# Acid and oil on one surface: an antibody against ribosomal protein uL5

The target is the large ribosomal subunit protein uL5 from Neorickettsia, or possibly one domain of it. In bacteria, uL5 helps anchor 5S ribosomal RNA in the large subunit. The chosen site poses a mixed chemical problem. Several acidic side chains lie close to oily ones, with a few basic residues scattered between them. A binder has to answer the negative charge, cover the greasy surface, and avoid setting like charges against each other.

Target sequence: MLESEYHKSALARVMKEVGVDSPVKAPRFEKVCLSVGLGGASSDSKLLASAVEDLSLIAGQKAVVTVAKKSISSFKLRKGFPVGCRVTLRKRRMFDFINRLLYMALPDQKDFKGFTMRNFDGHGNMAFGLTEHIVFPEVDFDKTYRIIGMNVVVVTTASTDQLARILLSCYGFPFRD

Starting antibody, heavy-chain (HC) and light-chain (LC) variable domains: VH: QVQLQESGPGLVAPSQSLSITCTVSGFSLTNYIVNWVRQPPGKGLEWLGMIFRRGRTVYNSALKSRLSISKDNSKSQVFLKMNSLHTDDTARYYCARANFSPSGYWGQGTTVTVSS VL: DIVLTQSPASLSASVGETVTITCRASGNISGFLAWYQQKQGKSPQLLVYYASRLADGVPSRFSGSGSGTQYSLKINSLQPDDFGSYYCQHYYTPILTFGGGTKLEIK

The two are predicted to dock like this:
């Protein structure tokens, strides 16, 4: 953000902390996946449309509806039914979102005190939930159909959670230990 | 009916402190961000800072050492304090409601003159 | 901090003309730009957000456009009520800045 200067500075910090002499050897962000799960509530067409629109505003690109891929052990299988929406961010749009997340949304997140190693999946990726999407300024509290939660997955090229934590910390992700 | 109203001292001597109160109605401070903006006579708008829904603050870089923003959610009031006033701090001071910024609702502003 | 440079600083035009005001950012702001109108002696009013979305109640003769570092506000078929000052503001970073303003005067 102030991008090229900020990114260069953060990359230099990552290289120093990891102990590599080349950017290609350092762990990097690959993508950020945003999703909203509505489950059975997705049958409310206004809620689904609002979720798609709000997620698209937050992401800066069009979100897609997600559908049920498998039946559950019940008589009435409903494969293909909408259950939510998602969007995948890469490159510049990913970093724009990270900036808004870190400096705009997380400071307003209820009960947020920082990330921990429990947010990592064991393979260098971090996931967490936001309870209210209105923490993003793109969503107007007066105009949204319903306050909804959303999930964020930060996918990295780091081979371990420890390397991923270094990467995220150098980019300003707040950790509490 | 969203409303914001600024109340300030009018005239303040140099080197003293400025305190302005923004009283809001028609919305809860727990749901919205409030910005502070000033405008010197005949000049443009200058963003001063903001207070997030949970009370975190961000300030204009040039003024950060002199500014303090706080609020009382139960009284629907937001407070701006500025120390070590100069004559060039003479301006009309506004508070405005925003999700972050863009600010869709503004107060009428209150004029503060810094003069001996 | 991102600096916003508005052009022109002052503009004279007649009712019925179409005018364009520009705002250039010192760094990429990815469409996180708002436009405000301020009439003499009044508070600013939001016209456009996210570069191109009209605020509620704003006439469609106003339109915003742009991306990256270059943004414009276009006012088609000027009305007498459109004369005043116009400001851009970014909200891409937590530290916000306004442009220097453009004064639109009747010719």
């Amino acid at each position: 953000m102030l991008e090229s200067e900020y990114h260069k500075s953060a990359l230099a910090r990552v290289m120093k902390e990891v102990g590599v002499d080349s950017p290609v050897k350092a762990p990097r962000f690959e993508k950020v996946c945003l999703s909203v799960g509505l489950g059975g509530a997705s049958s409310d067409s206004k809620l689904l449309a609002s979720a798609v629109e709000d997620l698209s505003l937050i992401a800066g690109q069009k979100a897609v509806v997600t559908v049920a891929k498998k039946s559950i052990s019940s008589f009435k299988l409903r494969k293909g039914f909408p259950v939510g929406c998602r969007v995948t961010l890469r490159k510049r749009r990913m970093f724009d979102f990270i900036n808004r997340l870190l400096y705009m949304a997380l400071p307003d997140q209820k009960d947020f005190k920082g990330f921990t190693m429990r947010n990592f999946d064991g393979h260098g990726n971090m996931a967490f939930g936001l309870t209210e999407h209105i923490v993003f300024p793109e969503v107007d509290f007066d105009k949204t159909y319903r306050i909804i939660g959303m999930n964020v997955v930060v996918v990295t090229t780091a081979s371990t959670d420890q390397l991923a934590r270094i990467l995220l910390s150098c980019y300003g992700f707040p950790f509490r230990d | 009916q969203v409303q914001l109203q600024e109340s300030g001292p009018g005239l303040v001597a140099p080197s003293q402190s400025l305190s302005i109160t923004c009283t809001v109605s028609g919305f809860s401070l727990t749901n919205y961000i409030v910005n502070w903006v000033r405008q010197p006579p005949g000049k443009g708008l200058e963003w001063l800072g903001m207070i997030f829904r949970r009370g975190r603050t961000v300030y204009n870089s040039a003024l950060k050492s002199r500014l303090s923003i706080s609020k009382d959610n139960s009284k629907s009031q937001v407070f701006l304090k500025m120390n070590s006033l100069h004559t060039d701090d003479t301006a009309r001071y506004y508070c405005a409601r925003a999700n972050f910024s863009p600010s869709g609702y503004w107060g009428q502003g209150t004029t503060v003159t810094v003069s001996s | 901090d991102i600096v916003l440079t508005q052009s022109p600083a002052s503009l004279s035009a007649s009712v019925g003309e179409t005018v364009t005001i520009t705002c250039r950012a010192s760094g990429n702001i990815s469409g996180f730009l708002a436009w405000y109108q301020q009439k003499q002696g009044k508070s600013p009013q939001l016209l456009v957000y996210y570069a191109s979305r009209l605020a509620d109640g704003v006439p469609s003769r106003f339109s915003g456009s742009g991306s990256g570092t270059q943004y414009s506000l276009k006012i088609n078929s000027l009305q007498p009520d459109d004369f005043g000052s116009y400001y851009c503001q970014h909200y891409y970073t937590p530290i916000l800045t306004f442009g220097g303003g453009t004064k639109l005067e009747i010719k």

Every structure and outcome here is computed; nobody has made these proteins or measured their binding. Residues are numbered sequentially along each chain. The site includes target Asp96, Asp108, Asp140 and Asp142 (acidic), Arg100, Lys110 and Lys143 (basic), and Met104, Pro137 and Phe141 (oily). Each round applies one or more swaps to the template, the best design so far, and only an improvement replaces the template.

## The CDR-L2 edge

Round 1. LC Arg53His alters a charged residue in CDR-L2. Can histidine stand in for arginine here?

Result: the modelled interface deteriorates, so the starting antibody remains the template. LC Arg53 forms a salt bridge with target Glu53 before the swap. With histidine, the model gives no reliable placement from which to read contacts. One plausible reason is charge: histidine is mostly neutral at ordinary pH, so it answers an acid less dependably than arginine.

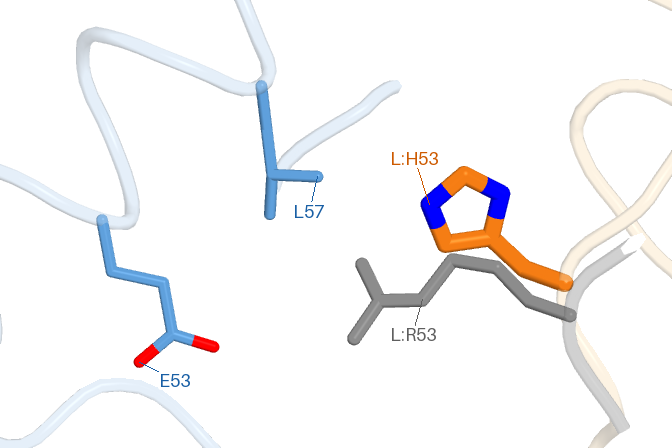
With the old side chain in gray, the new one in orange and the target in blue, this close-up shows LC Arg53His beside target Glu53 and Leu57. Only one of the repeated predictions is pictured each time, with dashes for its possible hydrogen bonds; the text counts only contacts that most of the models share.

## The heavy-chain loops around Met104 and Asp108

Round 2. HC Arg54Lys/HC Phe100Tyr/LC Leu96Phe touches CDR-H2, CDR-H3 and CDR-L3 together. What do the three swaps add up to?

Result: almost nothing changes overall, and the template stays. HC Phe100 packs against target Met104 and Pro137; Tyr100 keeps both, reaches Asp108, Ile134 and Val135, and hydrogen-bonds to Asp108. LC Leu96 has no lasting contact, whereas Phe96 packs on Met104. HC Lys54 still touches Asp108 and Gln109 but loses Arg54's packing on Lys110. Elsewhere, HC Asn31 loses Phe141. Gains and losses may offset each other, though the contacts cannot show which swap costs what.

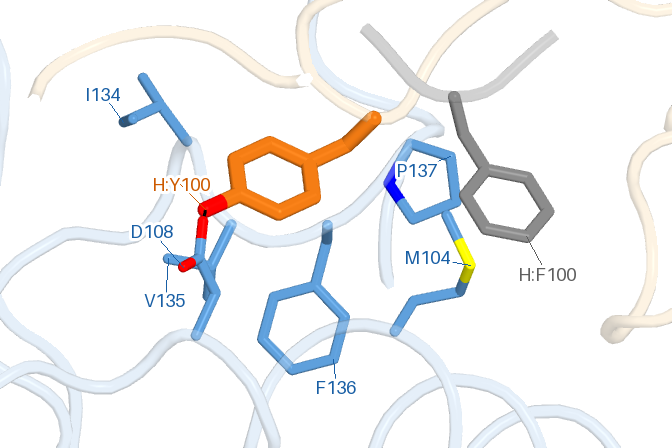
Close-up of HC Phe100Tyr with target Met104, Asp108, Ile134, Val135, Phe136 and Pro137.

Round 3. HC Ile33Leu/HC Arg54Asp/LC Thr93Asn makes two modest changes and one charge reversal. How does the site respond?

Result: a large deterioration of the modelled interface; none of the three is kept. In the template, HC Arg54 in CDR-H2 packs on target Asp108, Gln109 and Lys110 and hydrogen-bonds to the backbone of Gln109. HC Ile33 only grazes Asp108, and LC Thr93 makes light contact with Asn99 and Met104. The variant yields no dependable pose. Placing Asp54 near acidic Asp108 probably invites repulsion, but the round does not separate the three swaps.

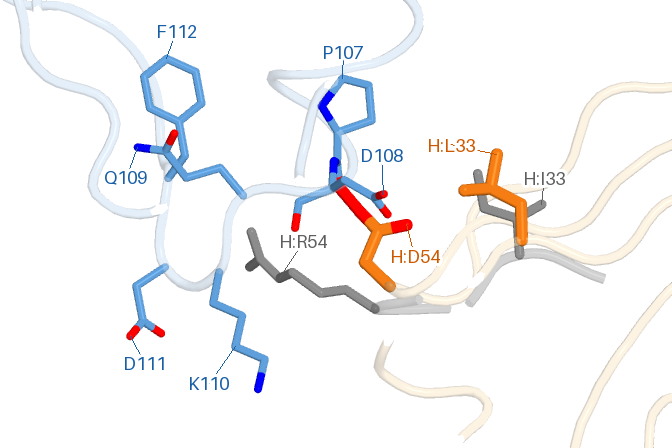
Close-up of HC Arg54Asp and HC Ile33Leu with target Pro107, Asp108, Gln109, Lys110, Asp111 and Phe112.

Round 4. HC Arg97Tyr/LC Ser30Thr/LC Pro94Ala changes one residue in each of CDR-H3, CDR-L1 and CDR-L3. Does the interface tolerate the set?

Result: the modelled interface deteriorates badly, and the template is unchanged. Before the swaps, HC Arg97 forms a salt bridge with target Asp142, LC Ser30 hydrogen-bonds to Asp96, and LC Pro94 packs on Tyr103. Afterwards no contact can be assigned with confidence. Tyrosine cannot supply arginine's positive charge, which may matter opposite Asp142, yet the blame cannot be divided among the three.

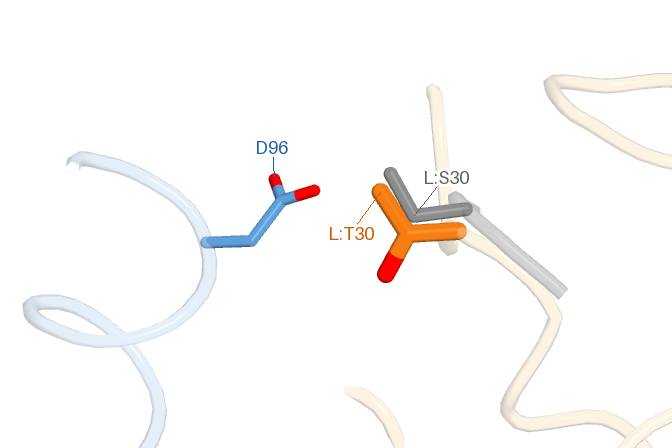
Close-up of LC Ser30Thr with target Asp96.

Round 5. HC Phe100Tyr/LC Leu96Phe repeats two swaps from round 2 while leaving HC Arg54 in place. What does the pair do without Lys54?

Result: the modelled interface improves greatly, and both swaps enter the template. HC Tyr100 again packs on target Met104, Asp108, Ile134, Val135 and Pro137 and hydrogen-bonds to Asp108, now with a backbone hydrogen bond to Arg100 as well. LC Phe96 packs on Met104. Tyrosine's added polar group probably suits a spot that is both oily and acidic. The pair shares the credit, but comparison with round 2 isolates HC Lys54 as a liability alongside these two swaps.

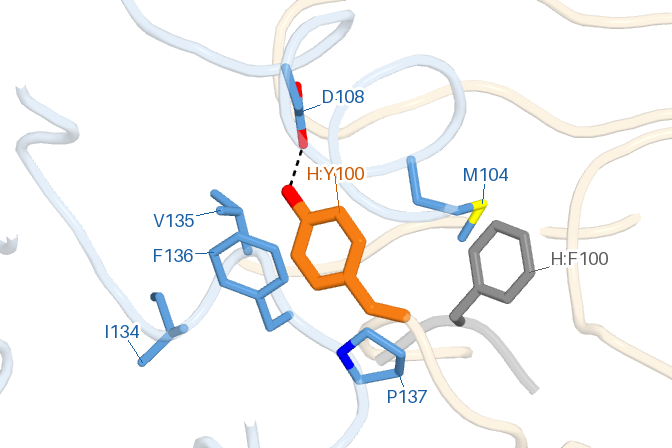
Close-up of HC Phe100Tyr with target Met104, Asp108, Ile134, Val135, Phe136 and Pro137.

Round 6. HC Asn31Ser/HC Arg54Lys shortens a CDR-H1 side chain and exchanges one basic residue for another in CDR-H2. Is either detail important?

Result: together they make the modelled interface deteriorate, and neither is adopted. HC Asn31 packs on target Phe141, while Ser31 has no steady partner, perhaps because it is smaller. HC Lys54 keeps the contacts Arg54 has in this template: packing on Asp108 and Lys110, and a backbone hydrogen bond to Asp108. Its cost is therefore not visible in its own contacts. HC Met50 also loses Met104, and HC Phe52 loses Pro107.

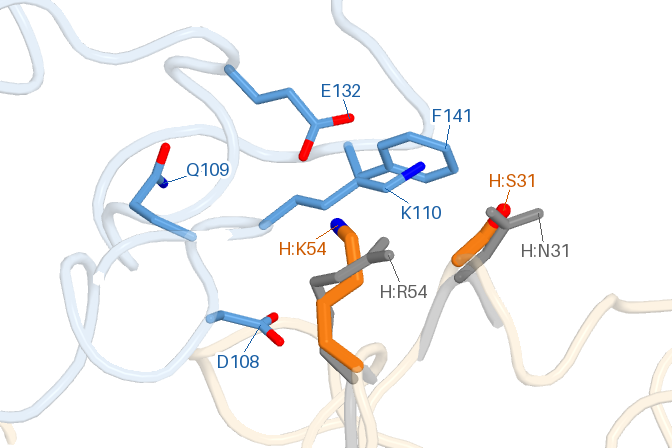
Close-up of HC Arg54Lys and HC Asn31Ser with target Asp108, Gln109, Lys110, Glu132 and Phe141.

## The light chain at Asp96 and Asn99

Round 7. LC Ser30Asp replaces a small polar residue in CDR-L1 with an acid. What happens beside target Asp96?

Result: the modelled interface deteriorates, and Ser30 stays in the template. Serine hydrogen-bonds to Asp96 and packs against it. Asp30 still packs there, but the hydrogen bond is gone and two negative charges sit close together. Repulsion between them is the likely cause, and since this swap is made alone, the result belongs to it.

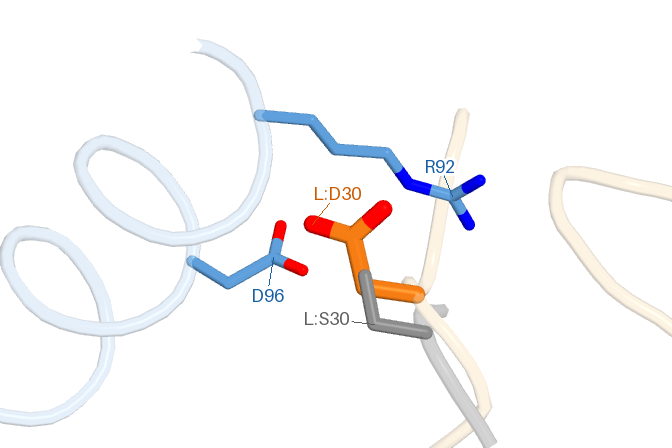
Close-up of LC Ser30Asp with target Arg92 and Asp96.

Round 8. LC Tyr92Phe removes a single hydroxyl group from CDR-L3. How much can that matter?

Result: a great deal, as the modelled interface deteriorates sharply and the template keeps Tyr92. The tyrosine hydrogen-bonds to target Asp96 and Asn99, packs on both and on Arg100, and makes a backbone hydrogen bond to Arg100. Phe92 retains only packing on Asn99 and a backbone hydrogen bond to it. Both rings are aromatic, so the lost polar group is the probable reason. HC Arg53 also loses its contacts with Asp108.

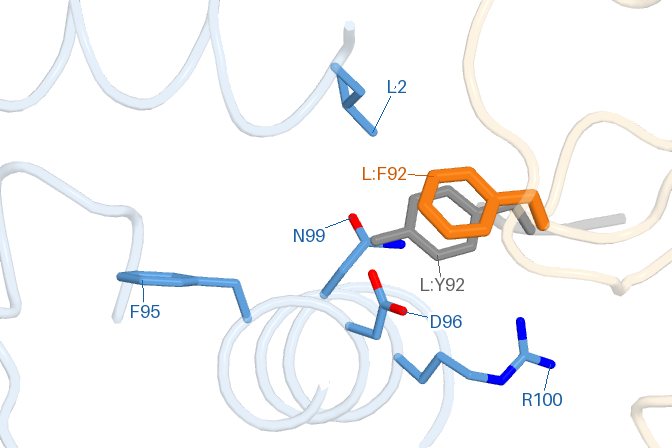
Close-up of LC Tyr92Phe with target Leu2, Phe95, Asp96, Asn99 and Arg100.

## CDR-H3 facing Pro137 and Asp140

Round 9. HC Tyr100Trp puts a larger aromatic ring at the position changed in round 5. Is the exchange worthwhile if the tyrosine hydroxyl goes?

Result: yes, the modelled interface improves, and Trp100 joins the template. It packs on target Met104, Pro137 and Glu138 but gives up the hydrogen bond to Asp108 and the contacts with Ile134 and Val135. Compensation appears elsewhere: HC Tyr32 hydrogen-bonds to the backbone of Asp142, HC Arg53 does the same with Ile134, and HC Arg54 forms a salt bridge with Glu132. The broad ring may favor this arrangement, although its own contact list is shorter.

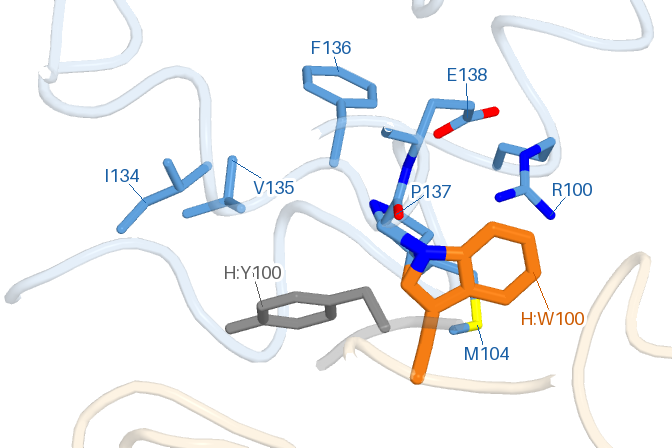
Close-up of HC Tyr100Trp with target Arg100, Met104, Ile134, Val135, Phe136, Pro137 and Glu138.

Round 10. HC Asn99Gln/LC Gly31Ser/LC Tyr50Arg alters three positions with little or no contact in the template. Can such swaps affect the interface?

Result: the modelled interface improves, and all three are carried forward. HC Gln99 and LC Ser31 gain no steady contact of their own, and LC Arg50 only brushes target Leu57, Gly60 and Glu138. The clearer gains are at unchanged residues: HC Ser101 hydrogen-bonds to Asp140, HC Pro102 packs on Lys143, and LC Ser30 packs on Asp96. Against that, HC Arg54 loses its salt bridge with Glu132. The direct contacts do not explain the improvement, and no one swap can claim it.

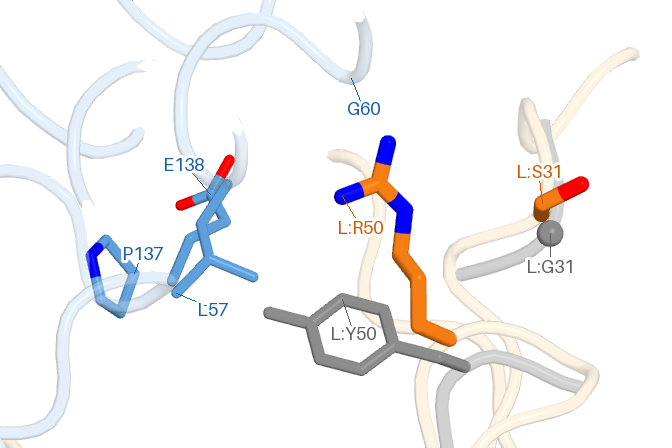
Close-up of LC Tyr50Arg and LC Gly31Ser with target Leu57, Gly60, Pro137 and Glu138.

## CDR-L1 at the start of the target chain

Round 11. LC Asn28Arg brings positive charge to CDR-L1, near target Glu3 and Asp96. Does the extra charge help?

Result: no clear change in the modelled interface, so Asn28 is retained. Arg28 forms salt bridges with Glu3 and Asp96, but it also lies near the like-charged target Arg92 and loses Asn28's backbone hydrogen bond with Met1. HC Ser101 and HC Pro102 lose their contacts with Asp140 and Lys143. The new attractions are probably offset by these costs.

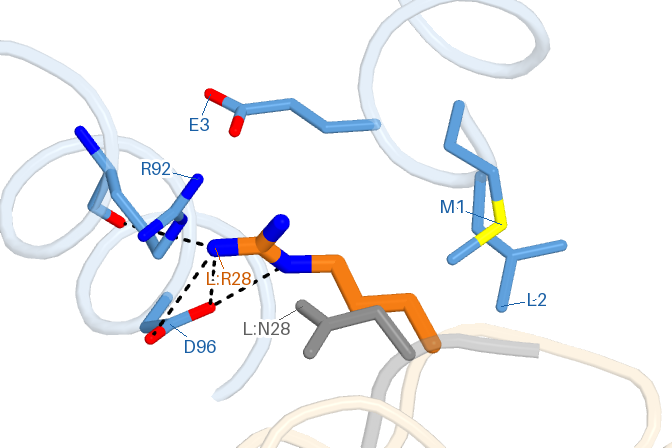
Close-up of LC Asn28Arg with target Met1, Leu2, Glu3, Arg92 and Asp96.

## Aromatic and charged anchors across both chains

Round 12. HC Tyr32Ser/LC Pro94Ile trims an aromatic residue in CDR-H1 and reshapes an oily one in CDR-L3. Can the template absorb both?

Result: the modelled interface deteriorates severely, and the template stands. HC Tyr32 packs on target Phe141 and Asp142 and hydrogen-bonds to Asp140 and Asp142; Ser32 holds none of this. LC Pro94 packs on Met104, while Ile94 packs on Tyr103 instead. Serine has no aromatic ring to cover Phe141, a likely part of the loss, but the swaps are not tested separately.

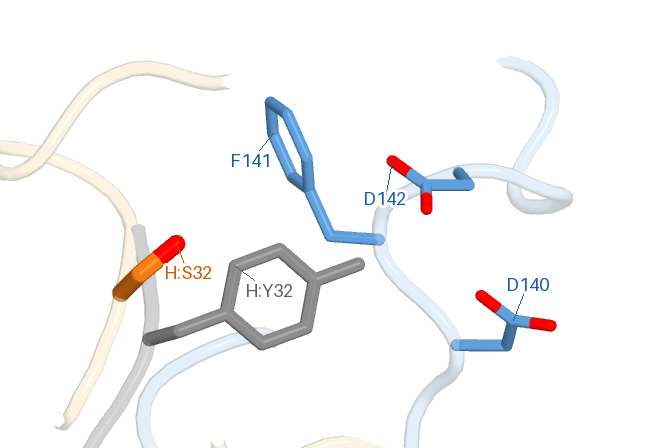
Close-up of HC Tyr32Ser with target Asp140, Phe141 and Asp142.

Round 13. HC Arg53Phe/HC Arg54Gly removes two neighboring positive charges from CDR-H2. What remains at target Asp108?

Result: the modelled interface deteriorates drastically, and both arginines stay. HC Arg53 forms a salt bridge with Asp108 and packs on Asp108, Ile134 and Val135; HC Arg54 packs on Asp108 and Lys110. Each also makes a backbone hydrogen bond to Asp108. No trustworthy arrangement emerges for the variant. Loss of positive charge beside an acid is a reasonable explanation, shared between the two positions.

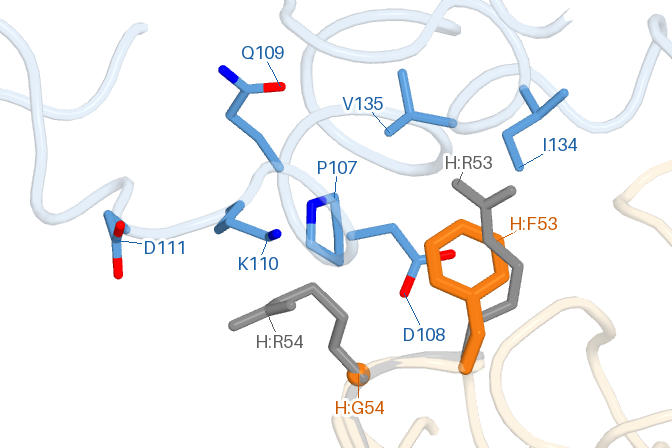
Close-up of HC Arg53Phe and HC Arg54Gly, with the variant laid onto the earlier design's pose, and target Pro107, Asp108, Gln109, Lys110, Asp111, Ile134 and Val135.

Round 14. LC Tyr91Pro/LC Tyr92Asn/LC Phe96Trp rebuilds much of CDR-L3. Do the new side chains find equivalent partners?

Result: they do not; the modelled interface deteriorates heavily, and the template is untouched. LC Tyr91 loses its backbone hydrogen bond to target Arg100. Tyr92's network with Asp96, Asn99 and Arg100 shrinks to a faint touch on Met1 by Asn92, and Trp96 loses Phe96's packing on Met104. Asn92 is polar but lacks an aromatic ring, which may contribute. The three effects remain entangled.

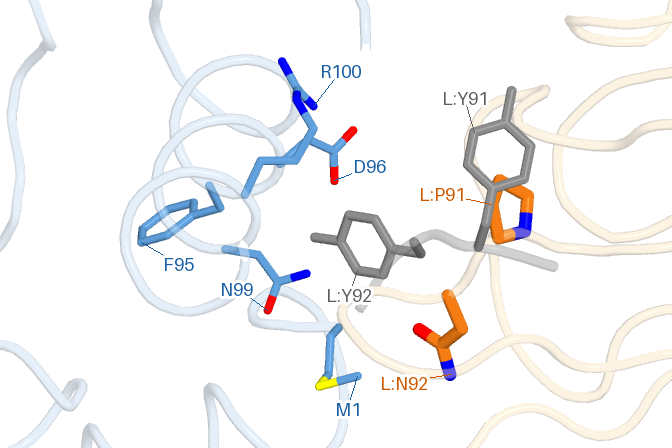
Close-up of LC Tyr92Asn and LC Tyr91Pro with target Met1, Phe95, Asp96, Asn99 and Arg100.

Round 15. HC Ser103Gly/LC Pro94Leu deletes a small polar side chain from CDR-H3 and enlarges an oily one in CDR-L3. Is the binding pose preserved?

Result: the pose shifts and the modelled interface deteriorates strongly, so neither swap is kept. HC Ser103 hydrogen-bonds to target Asp140 through both side chain and backbone; Gly103 has no steady contact. LC Leu94 packs on Tyr103 rather than Met104. Glycine has no side chain to offer Asp140, a plausible but unisolated cause.

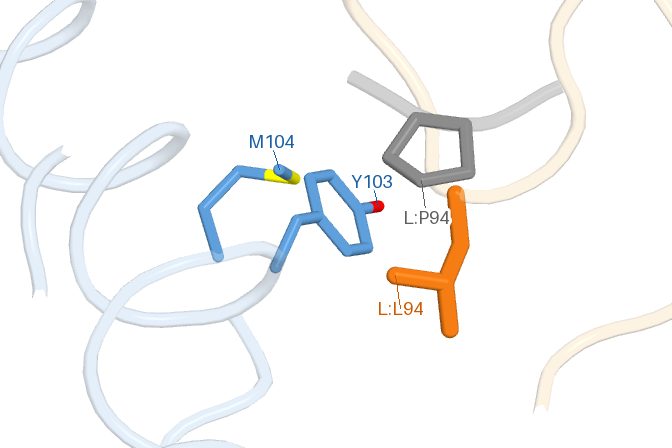
Close-up of LC Pro94Leu with target Tyr103 and Met104.

Round 16. HC Phe52Val replaces an aromatic residue in CDR-H2 with a smaller oily one. Is greasiness alone enough?

Result: it is not, since the modelled interface deteriorates by a wide margin and Phe52 remains. Phenylalanine packs on target Met104, Pro107 and Asp108, whereas the valine variant has no pose worth interpreting. Valine is oily too, so the missing size and aromatic ring are the likelier explanation. This swap stands alone, so the loss is its own.

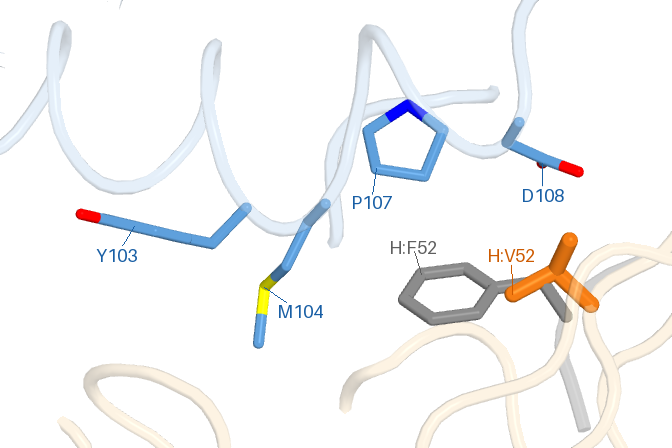
Close-up of HC Phe52Val with target Tyr103, Met104, Pro107 and Asp108.

The best design overall is the template from round 10, with HC Asn99Gln/HC Phe100Trp/LC Gly31Ser/LC Tyr50Arg/LC Leu96Phe relative to the start. Its modelled interface is far better than the starting one.

Final antibody, HC and LC: VH: QVQLQESGPGLVAPSQSLSITCTVSGFSLTNYIVNWVRQPPGKGLEWLGMIFRRGRTVYNSALKSRLSISKDNSKSQVFLKMNSLHTDDTARYYCARAQWSPSGYWGQGTTVTVSS VL: DIVLTQSPASLSASVGETVTITCRASGNISSFLAWYQQKQGKSPQLLVYRASRLADGVPSRFSGSGSGTQYSLKINSLQPDDFGSYYCQHYYTPIFTFGGGTKLEIK

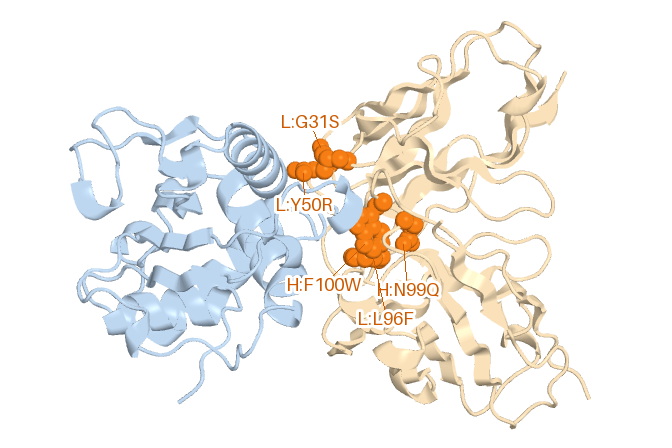
The whole final complex, with the target pale blue, the binder pale orange and the side chains that differ from the start shown as orange spheres.

## What this target wants from a binder

The predictions favor aromatic residues over the oily center. HC Phe52 and LC Tyr92 have the firmest support, from single swaps; at LC 92 the ring also needs its hydroxyl. At HC 100, tryptophan is favored over tyrosine, although it shows no steady contact of its own in the final model. LC Phe96 is favored on Met104, with its credit shared with HC Tyr100.

Around the acids, the predictions favor arginine at HC 53, 54 and 97, though only HC Arg54 has a comparison that isolates it, against lysine. HC Tyr32 and HC Ser103 appear useful near Asp140 and Asp142, and LC Pro94 near Met104, but each was changed only in company. LC Ser30 suits Asp96, where an added acid is best avoided. LC Arg53 also looks worth keeping, even though its salt bridge is absent from the final model.

More charge is not automatically better, as LC Asn28Arg shows. The computed results advise against acids beside Asp96 or Asp108, against trimming the aromatic anchors, and against judging a swap by its own contacts alone.